# A minibinder against the proline loop of a Pseudomonadota regulator

A proline sat in the middle of the binding site, in a short loop between helices, with an isoleucine on one side and a leucine on the other. It belonged to the target, a predicted transcriptional regulator from Pseudomonadota, whose sequence here may be one domain of the protein. The binder was a helical minibinder of 92 residues. Nothing was measured experimentally: all structures and binding effects were computed predictions.

Target sequence: MHPKNTTLIDKKALLAMIPLAERAIDRLEKEGQFPRRMALTNYKVAWDLAEVEAWIESRRGGKAHRPGN

Starting binder sequence: MNLEELKKKKLSLEEYIRIDIGLHYAAMYILKGKDPRKIAYEWFEDAKDDPKVLKRILKYARKNAKIIKNQSKMSRKEFIKKLRKIRDELLQ

In silico complex, binder last:
């Protein structure tokens, strides 16, 4: 596999993409129903843009995003 | 999703989220000068065959677009509350 281009987005960018309360996103993530954030440092988190876009697309098709199952 | 089916039943959290996302992306197309009908068709299947459904989705997407355009003038909590009100009106 050739090197992949990973685009990371911070919480501000995430909230611009998804019309949900921050609390709702946090709950979905805790429940395994949203892409997991990555800790870049002790003080900085990010999400993989492609994973967030895939999650959005899965809502369109009705197919739930399920890790491991 | 079929909008007319959604109006007739008790909705799950997942269904509310899907409606919210569909309206959001149609609204973003409006703000970008792109054709929001593409989003309406993709998210609400009955819009393809029922002009009244399409017209209703676009009406509420335009309302969302106005809220998004003024997003910087309100808190996240106020923003989400306004979007939820518009979604609830769509479903009436």

In the starting model, the binder's Ile21, His24 and Ile80 surrounded that proline, target Pro19, while binder Arg76 and Tyr25 hydrogen-bonded to the target backbone nearby. A neighbouring target helix presented Trp55, Ile56, Arg59 and Arg60 to the binder's second and third helices.

Every mutation was made in the binder. Each mutant was built on, and compared with, the best design so far, called the baseline.

## The Pro19 loop and the helix beside it

The first mutant combined histidine 24 to phenylalanine with isoleucine 80 to phenylalanine, and was predicted to bind far worse. Binder His24 had rested on target Pro19 and hydrogen-bonded to the backbone of target Ala16, while Ile80 had covered the target's Pro19, Leu20 and Ala21. The mutant could not be placed reliably on the target. A lost hydrogen bond, crowding of the loop, or both may have been responsible.

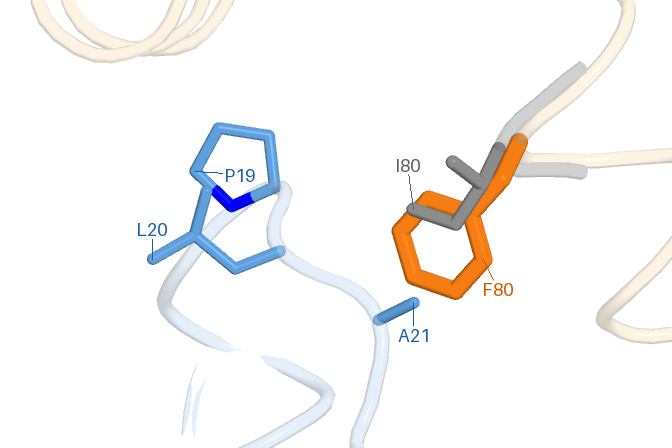
Isoleucine 80 to phenylalanine beside target Pro19, Leu20 and Ala21, with the old side chain in gray, the new one in orange and target residues in blue. Here and below, any dashes link polar atoms that lie close in one sampled model; the discussion ignores those that don't recur across predictions.

Glutamate 42 to alanine, paired with arginine 76 to tyrosine, also made predicted binding far worse. Binder Glu42 had formed a salt bridge with target Arg60, and binder Arg76 had hydrogen-bonded to the backbone of target Leu15, Ile18 and Leu20. Alanine has no charge, and tyrosine lacks arginine's spread of hydrogen-bond donors. No trustworthy complex emerged, and the two effects could not be separated.

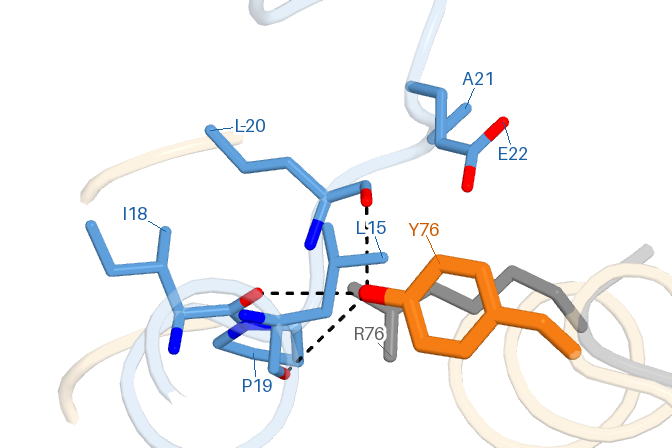
Arginine 76 to tyrosine, with target Leu15 and the stretch from Ile18 to Glu22.

With glutamate 42 to methionine alone, the design was predicted to bind worse. Methionine still lay against target Arg60 but could not form the salt bridge, which suggested that the charge pair was useful in this baseline.

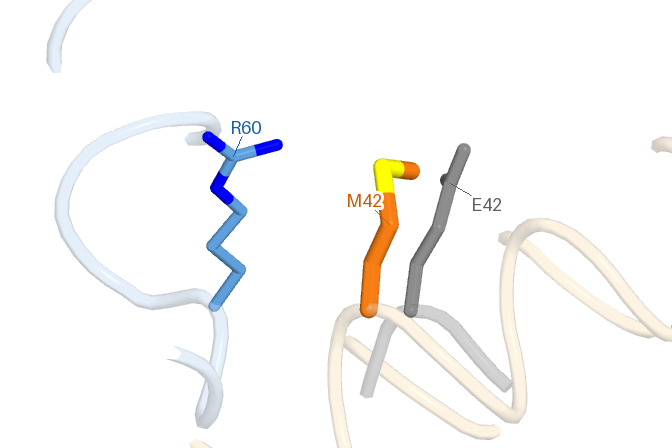
Glutamate 42 to methionine next to target Arg60.

Changing isoleucine 21 to arginine gave a mutant predicted to bind far worse. In the binder's second helix, Ile21 had been tucked among target Pro19, Trp55 and Arg59, spanning loop and helix. The mutant's placement was uncertain, but a long, positively charged side chain probably suited neither this largely nonpolar spot nor the adjacent target arginine.

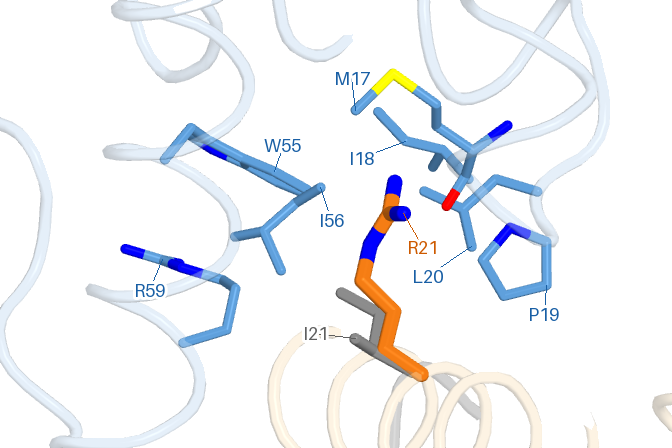
Isoleucine 21 to arginine, overlaid on the earlier design's pose, with target residues including Pro19, Trp55 and Arg59.

Isoleucine 80 to tryptophan was likewise predicted to bind far worse. The isoleucine's fit against target Pro19, Leu20 and Ala21 gave way to a model with no dependable binding arrangement. The indole may have been too large for the space between the binder's sixth helix and the loop. The starting design remained the baseline.

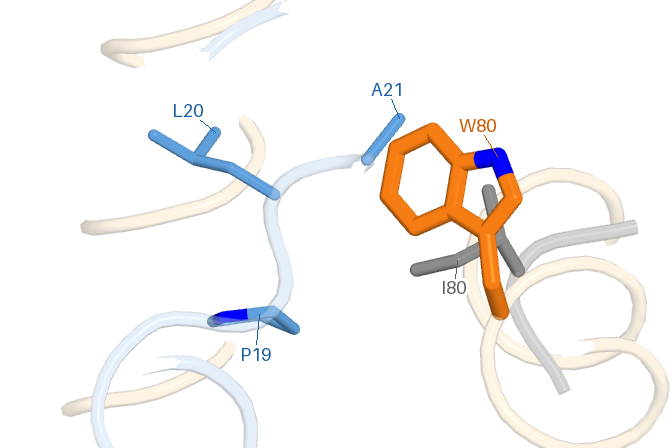
Isoleucine 80 to tryptophan beside target Pro19, Leu20 and Ala21.

## The arginines around the site

The mutant carrying leucine 13 to glutamate was predicted to bind better. Binder Leu13, in the second helix, had made no consistent contact with the target, whereas the glutamate formed a salt bridge with target Arg27. The gain plausibly came from adding a charge pair at the rim without giving up any central packing. Glu13 was carried forward in the new baseline.

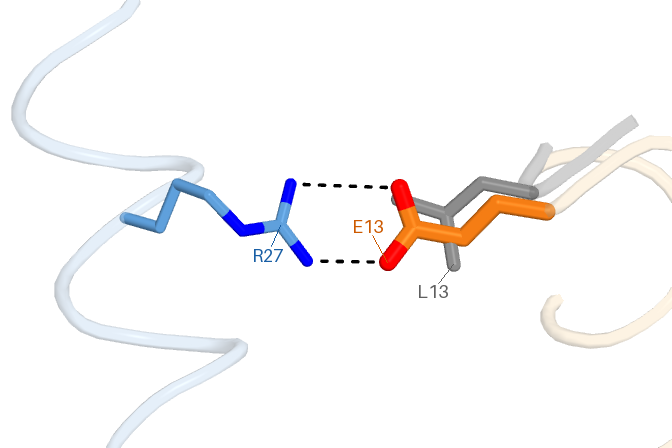
Leucine 13 to glutamate with target Arg27.

Glutamate 42 to methionine, repeated on this baseline, left predicted binding about the same. Again the side chain stayed against target Arg60 and lost its salt bridge, but this time binder Arg18 picked up a hydrogen bond to the backbone of target Arg59. That bond, or the added charge pair at binder Glu13, may have offset the loss. The mutation was not kept.

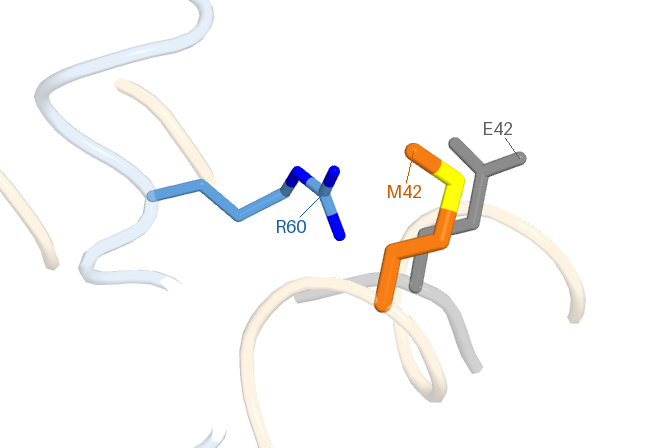
Glutamate 42 to methionine alongside target Arg60.

Predicted binding became worse with tryptophan 43 to phenylalanine. From the binder's third helix, Trp43 had stretched across target Ile56, Arg59 and Arg60, and the smaller ring reached only the arginines. A new hydrogen bond between the backbones of binder Glu42 and target Gly61 apparently did not make up for the reduced coverage.

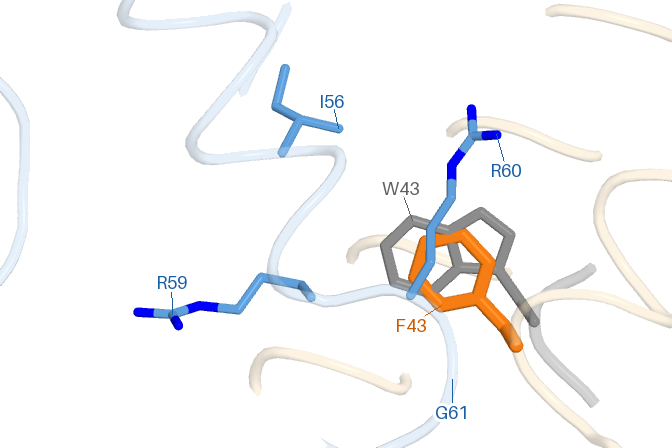
Tryptophan 43 to phenylalanine with target Ile56, Arg59, Arg60 and Gly61.

## The middle of the binder's second helix

Aspartate 20 to valine produced a mutant predicted to bind far worse. Binder Asp20 had only grazed target Pro19 and Leu20. Valine pressed against both, and the binder shifted: its Ile17 gained contact with target Leu28, Trp55 and Arg59. The move broke the salt bridge from binder Glu14 to target Arg59, the hydrogen bond from binder His24 to target Ala16, and the contact of binder Tyr25 with target Ile56. Closer local packing seemed to have come at the expense of the overall fit.

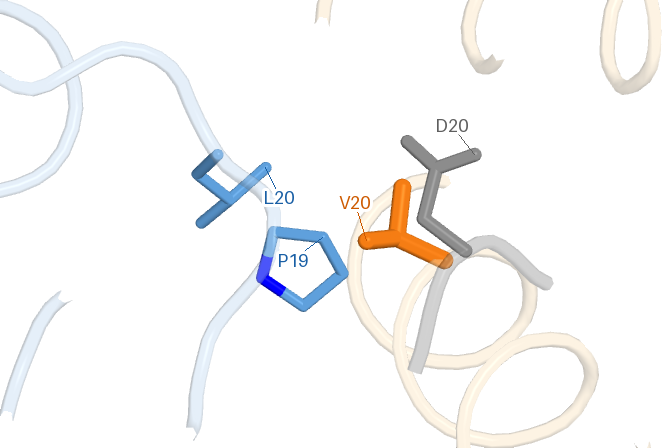
Aspartate 20 to valine beside target Pro19 and Leu20.

After tyrosine 25 to phenylalanine, the design was predicted to bind far worse. Binder Tyr25 had leaned on target Ile56 and hydrogen-bonded to the backbone of target Met17. Removing just the hydroxyl left no credible bound model, perhaps because a wholly nonpolar ring was poorly suited to a place so near the target's polar backbone.

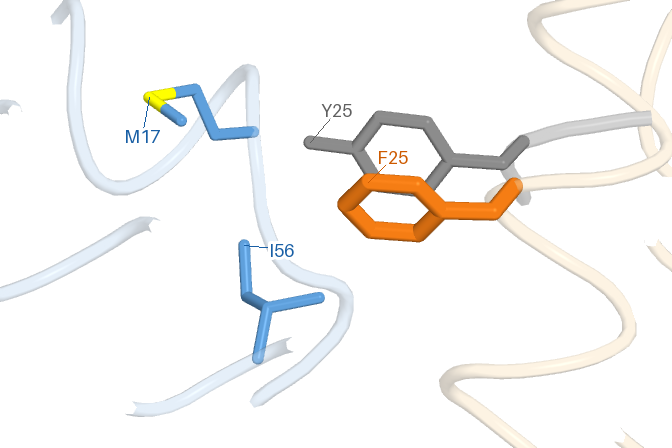
Tyrosine 25 to phenylalanine with target Met17 and Ile56.

Tyrosine 25 to glutamine was predicted to bind better. Glutamine kept the contact with target Ile56 but not the hydrogen bond to target Met17, so loss of that bond could not by itself explain the phenylalanine result. Elsewhere, binder Arg18 gained a hydrogen bond to the backbone of target Arg59 and binder Leu83 met target Pro19, while binder Glu14 lost its salt bridge to target Arg59. One reading of all the variants was that position 25 preferred a side chain with a polar tip. Gln25 joined Glu13 in the baseline.

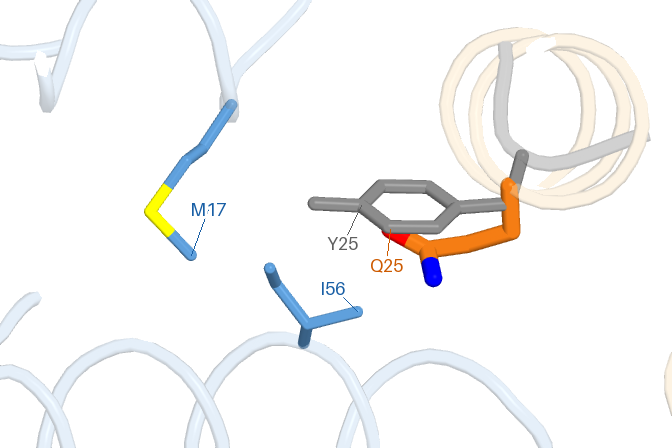
Tyrosine 25 to glutamine with target Met17 and Ile56.

On the updated baseline, aspartate 20 to valine was again predicted to bind far worse. A glancing contact with target Pro19 became firm packing against the target's Pro19 and Leu20, and once more the binder moved. Its Ile17 reached target Leu28 and its Arg18 reached target Arg60, but its Ile21 came off target Pro19 and its Ile80 off target Ala21. The repeat suggested that a branched nonpolar residue here pushed the binder out of register.

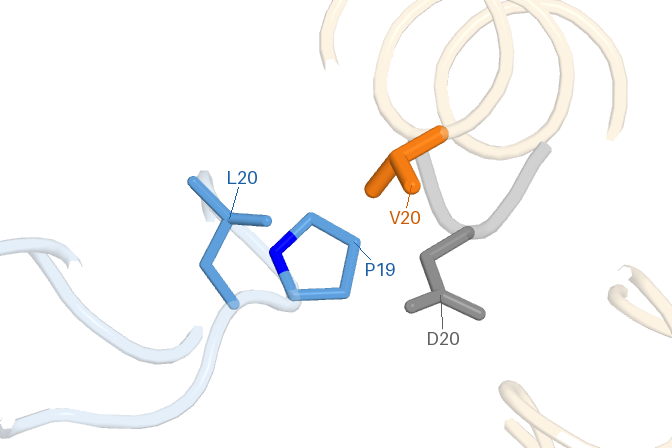
Aspartate 20 to valine at the target's Pro19 and Leu20.

## The Ile56 to Arg60 surface and the adjoining loop

Tryptophan 43 to isoleucine made predicted binding worse. Where tryptophan had covered target Ile56, Arg59 and Arg60, isoleucine touched only Arg60. That target arginine also gained a hydrogen bond from binder Gln25 and a contact with binder Ile39, though the like charge of binder Lys38 now lay close to it. As with phenylalanine, a smaller side chain probably covered too little of the helix.

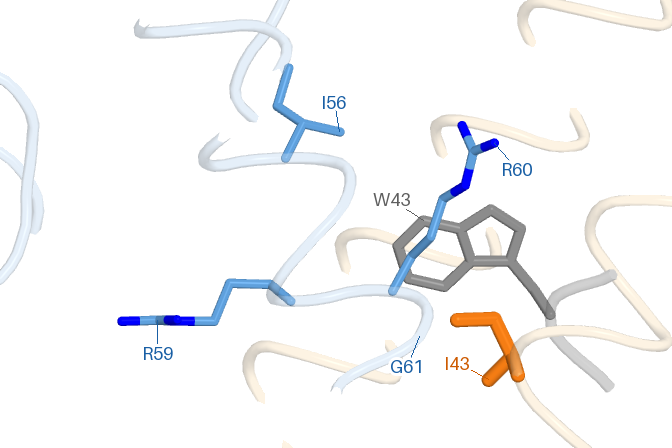
Tryptophan 43 to isoleucine with target Ile56, Arg59, Arg60 and Gly61.

A double mutant, tryptophan 43 to phenylalanine with isoleucine 80 to methionine, was predicted to bind far worse. Binder Phe43 lost touch with target Ile56, while Met80 retained the isoleucine's contacts with target Pro19, Leu20 and Ala21. The contacts did not explain so large a drop. Methionine's flexibility may have added a cost, but that mutation was never tested alone.

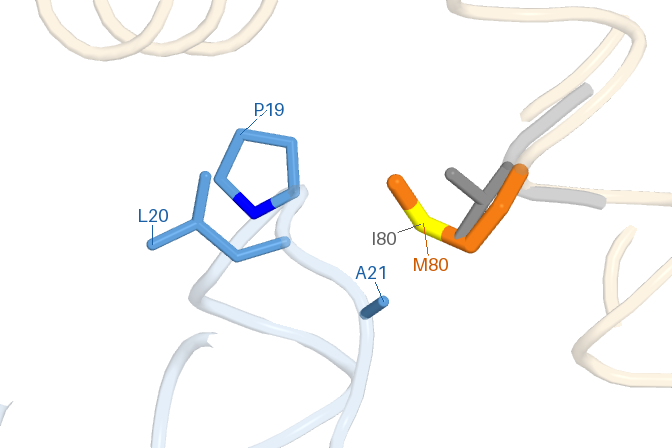
Isoleucine 80 to methionine beside target Pro19, Leu20 and Ala21.

Combining tryptophan 43 to methionine with arginine 76 to methionine also gave a design predicted to bind far worse. It gave up both the broad ring over target Ile56, Arg59 and Arg60 and the donors to the backbone of target Leu15, Ile18 and Leu20. No convincing complex was found, and either loss could have contributed.

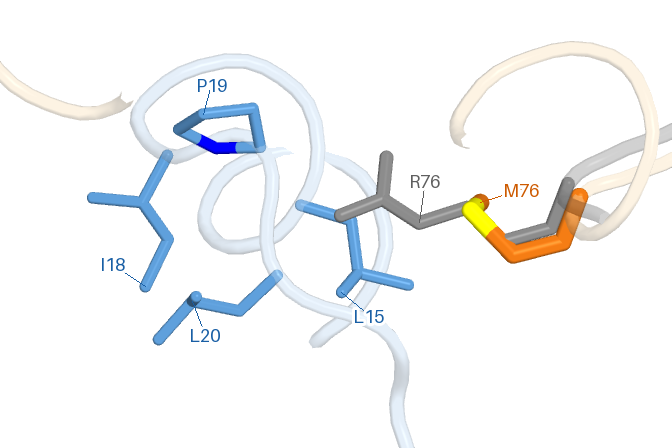
Arginine 76 to methionine with target Leu15, Ile18, Pro19 and Leu20.

Combining isoleucine 21 to leucine with arginine 76 to histidine gave a design predicted to bind better. Binder Leu21 kept the contacts with target Pro19, Trp55 and Arg59 and added target Ile56. Binder His76 stayed against target Leu15 and held the hydrogen bond to the backbone of target Leu20, though not those to Leu15 and Ile18. Binder Gln71 now bonded to the target's Leu15 backbone instead. Leucine's shape may have filled the nonpolar patch more fully while histidine and glutamine shared the arginine's former role, but neither mutation could be credited separately. Both entered the baseline.

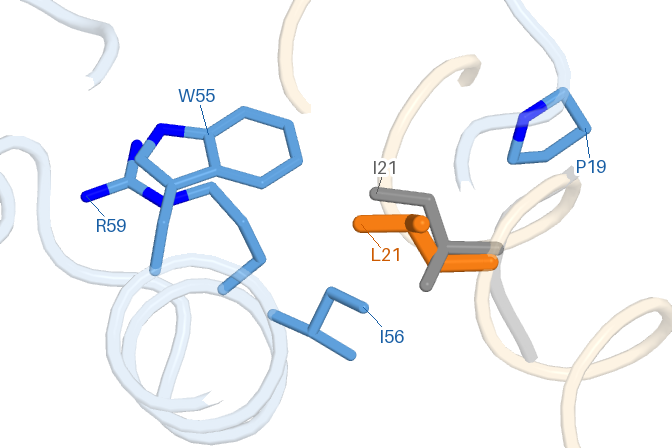
Isoleucine 21 to leucine among target Pro19, Trp55, Ile56 and Arg59.

## The binder's sixth and third helices

With isoleucine 80 to tyrosine, the binder was predicted to bind worse. In this baseline Ile80 touched target Pro19 and Leu20, and tyrosine extended that to target Ala21. Binder Asp20 also settled against target Pro19, but the hydrogen bond from binder Gln71 to target Leu15 disappeared. The ring was accommodated, yet its bulk may have disturbed the neighbouring backbone contact.

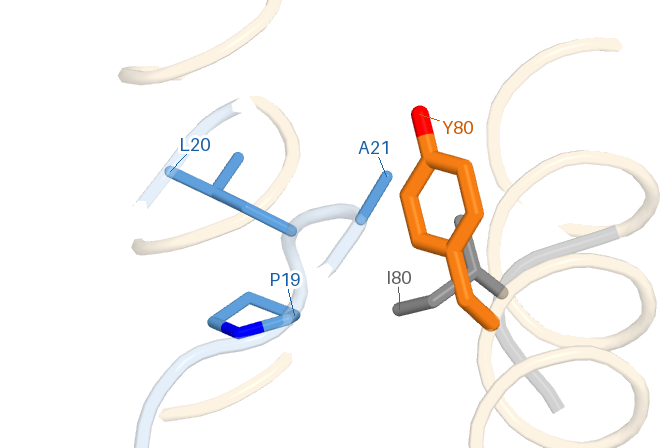
Isoleucine 80 to tyrosine beside target Pro19, Leu20 and Ala21.

Arginine 84 to lysine made no appreciable difference to predicted binding. Binder Arg84 had sat near the like charge of target Arg23, and lysine made no lasting contact with the target. Any repulsion there was presumably minor, and the baseline kept its arginine.

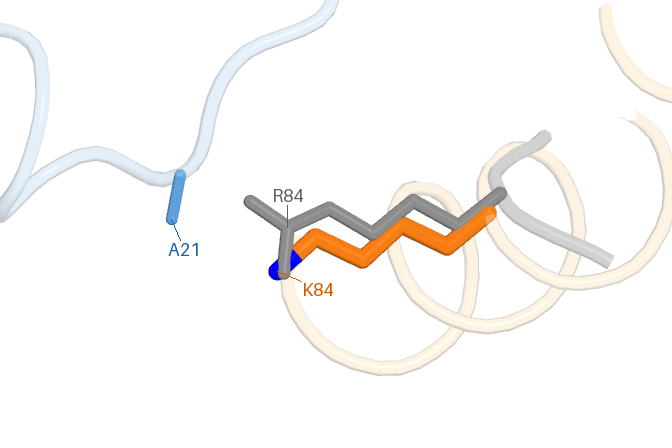
Arginine 84 to lysine, shown with target Ala21.

Tryptophan 43 to phenylalanine, tried on this baseline, was once more predicted to bind worse. The ring kept target Arg59 and Arg60 and lost target Ile56. Binder Ile17 gained contact with target Trp55, and binder Glu42 gained a salt bridge to target Arg60 and a backbone hydrogen bond to target Gly61. Those additions did not appear to replace the indole's reach.

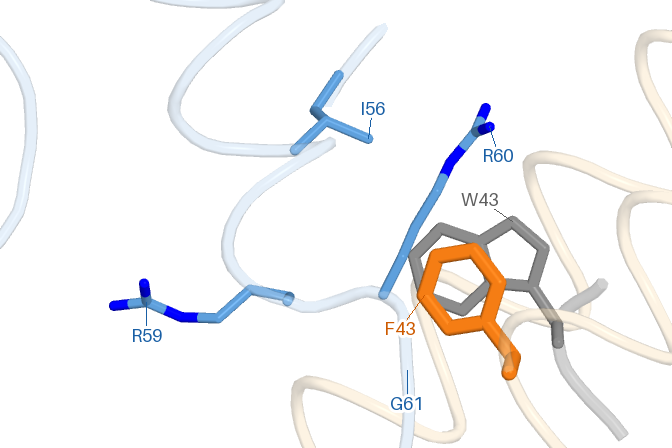
Tryptophan 43 to phenylalanine against target Ile56, Arg59, Arg60 and Gly61.

## The whole interface

The best design carried leucine 13 to glutamate, isoleucine 21 to leucine, tyrosine 25 to glutamine and arginine 76 to histidine. It was predicted to bind far better than the starting design, and its interface was modelled with confidence.

Final binder sequence: MNLEELKKKKLSEEEYIRIDLGLHQAAMYILKGKDPRKIAYEWFEDAKDDPKVLKRILKYARKNAKIIKNQSKMSHKEFIKKLRKIRDELLQ

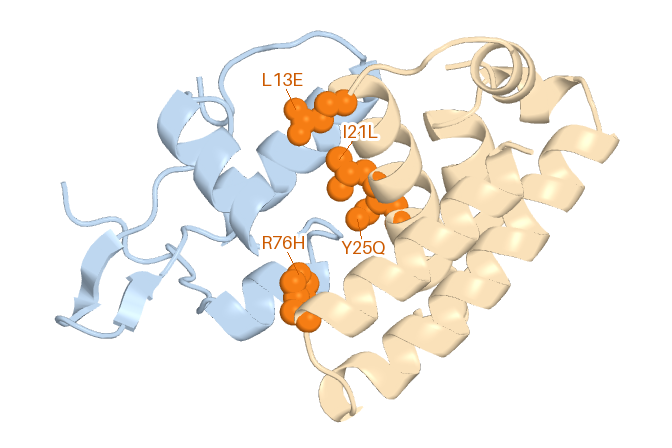
The whole final complex, with the target in pale blue, the binder in pale orange and the side chains that differ from the start as orange spheres.

The predictions favored a nonpolar centre of closely matched size. That meant an aliphatic residue at binder position 21, between target Pro19 and Trp55, and isoleucine at binder position 80 against the loop, supported by binder Ile17 and Leu83. At binder position 43 they favored tryptophan, the only residue tried there that was seen to span target Ile56, Arg59 and Arg60.

Around that centre they favored polar side chains. The binder's Arg18, His24, Gln71 and His76 hydrogen-bonded to the target backbone, its Gln25 lay against target Ile56, and its Glu13 paired with target Arg27. The value of binder Glu42 depended on the baseline, and arginine and lysine served about equally at binder position 84.

The predictions disfavored arginine at binder position 21, aromatic rings at 80, smaller residues at 43, phenylalanine at 25 and valine at 20. Extra contact was a poor guide by itself, since mutants that packed more closely on the loop were predicted to bind worse when they also shifted the binder or cost it a hydrogen bond to the target's backbone.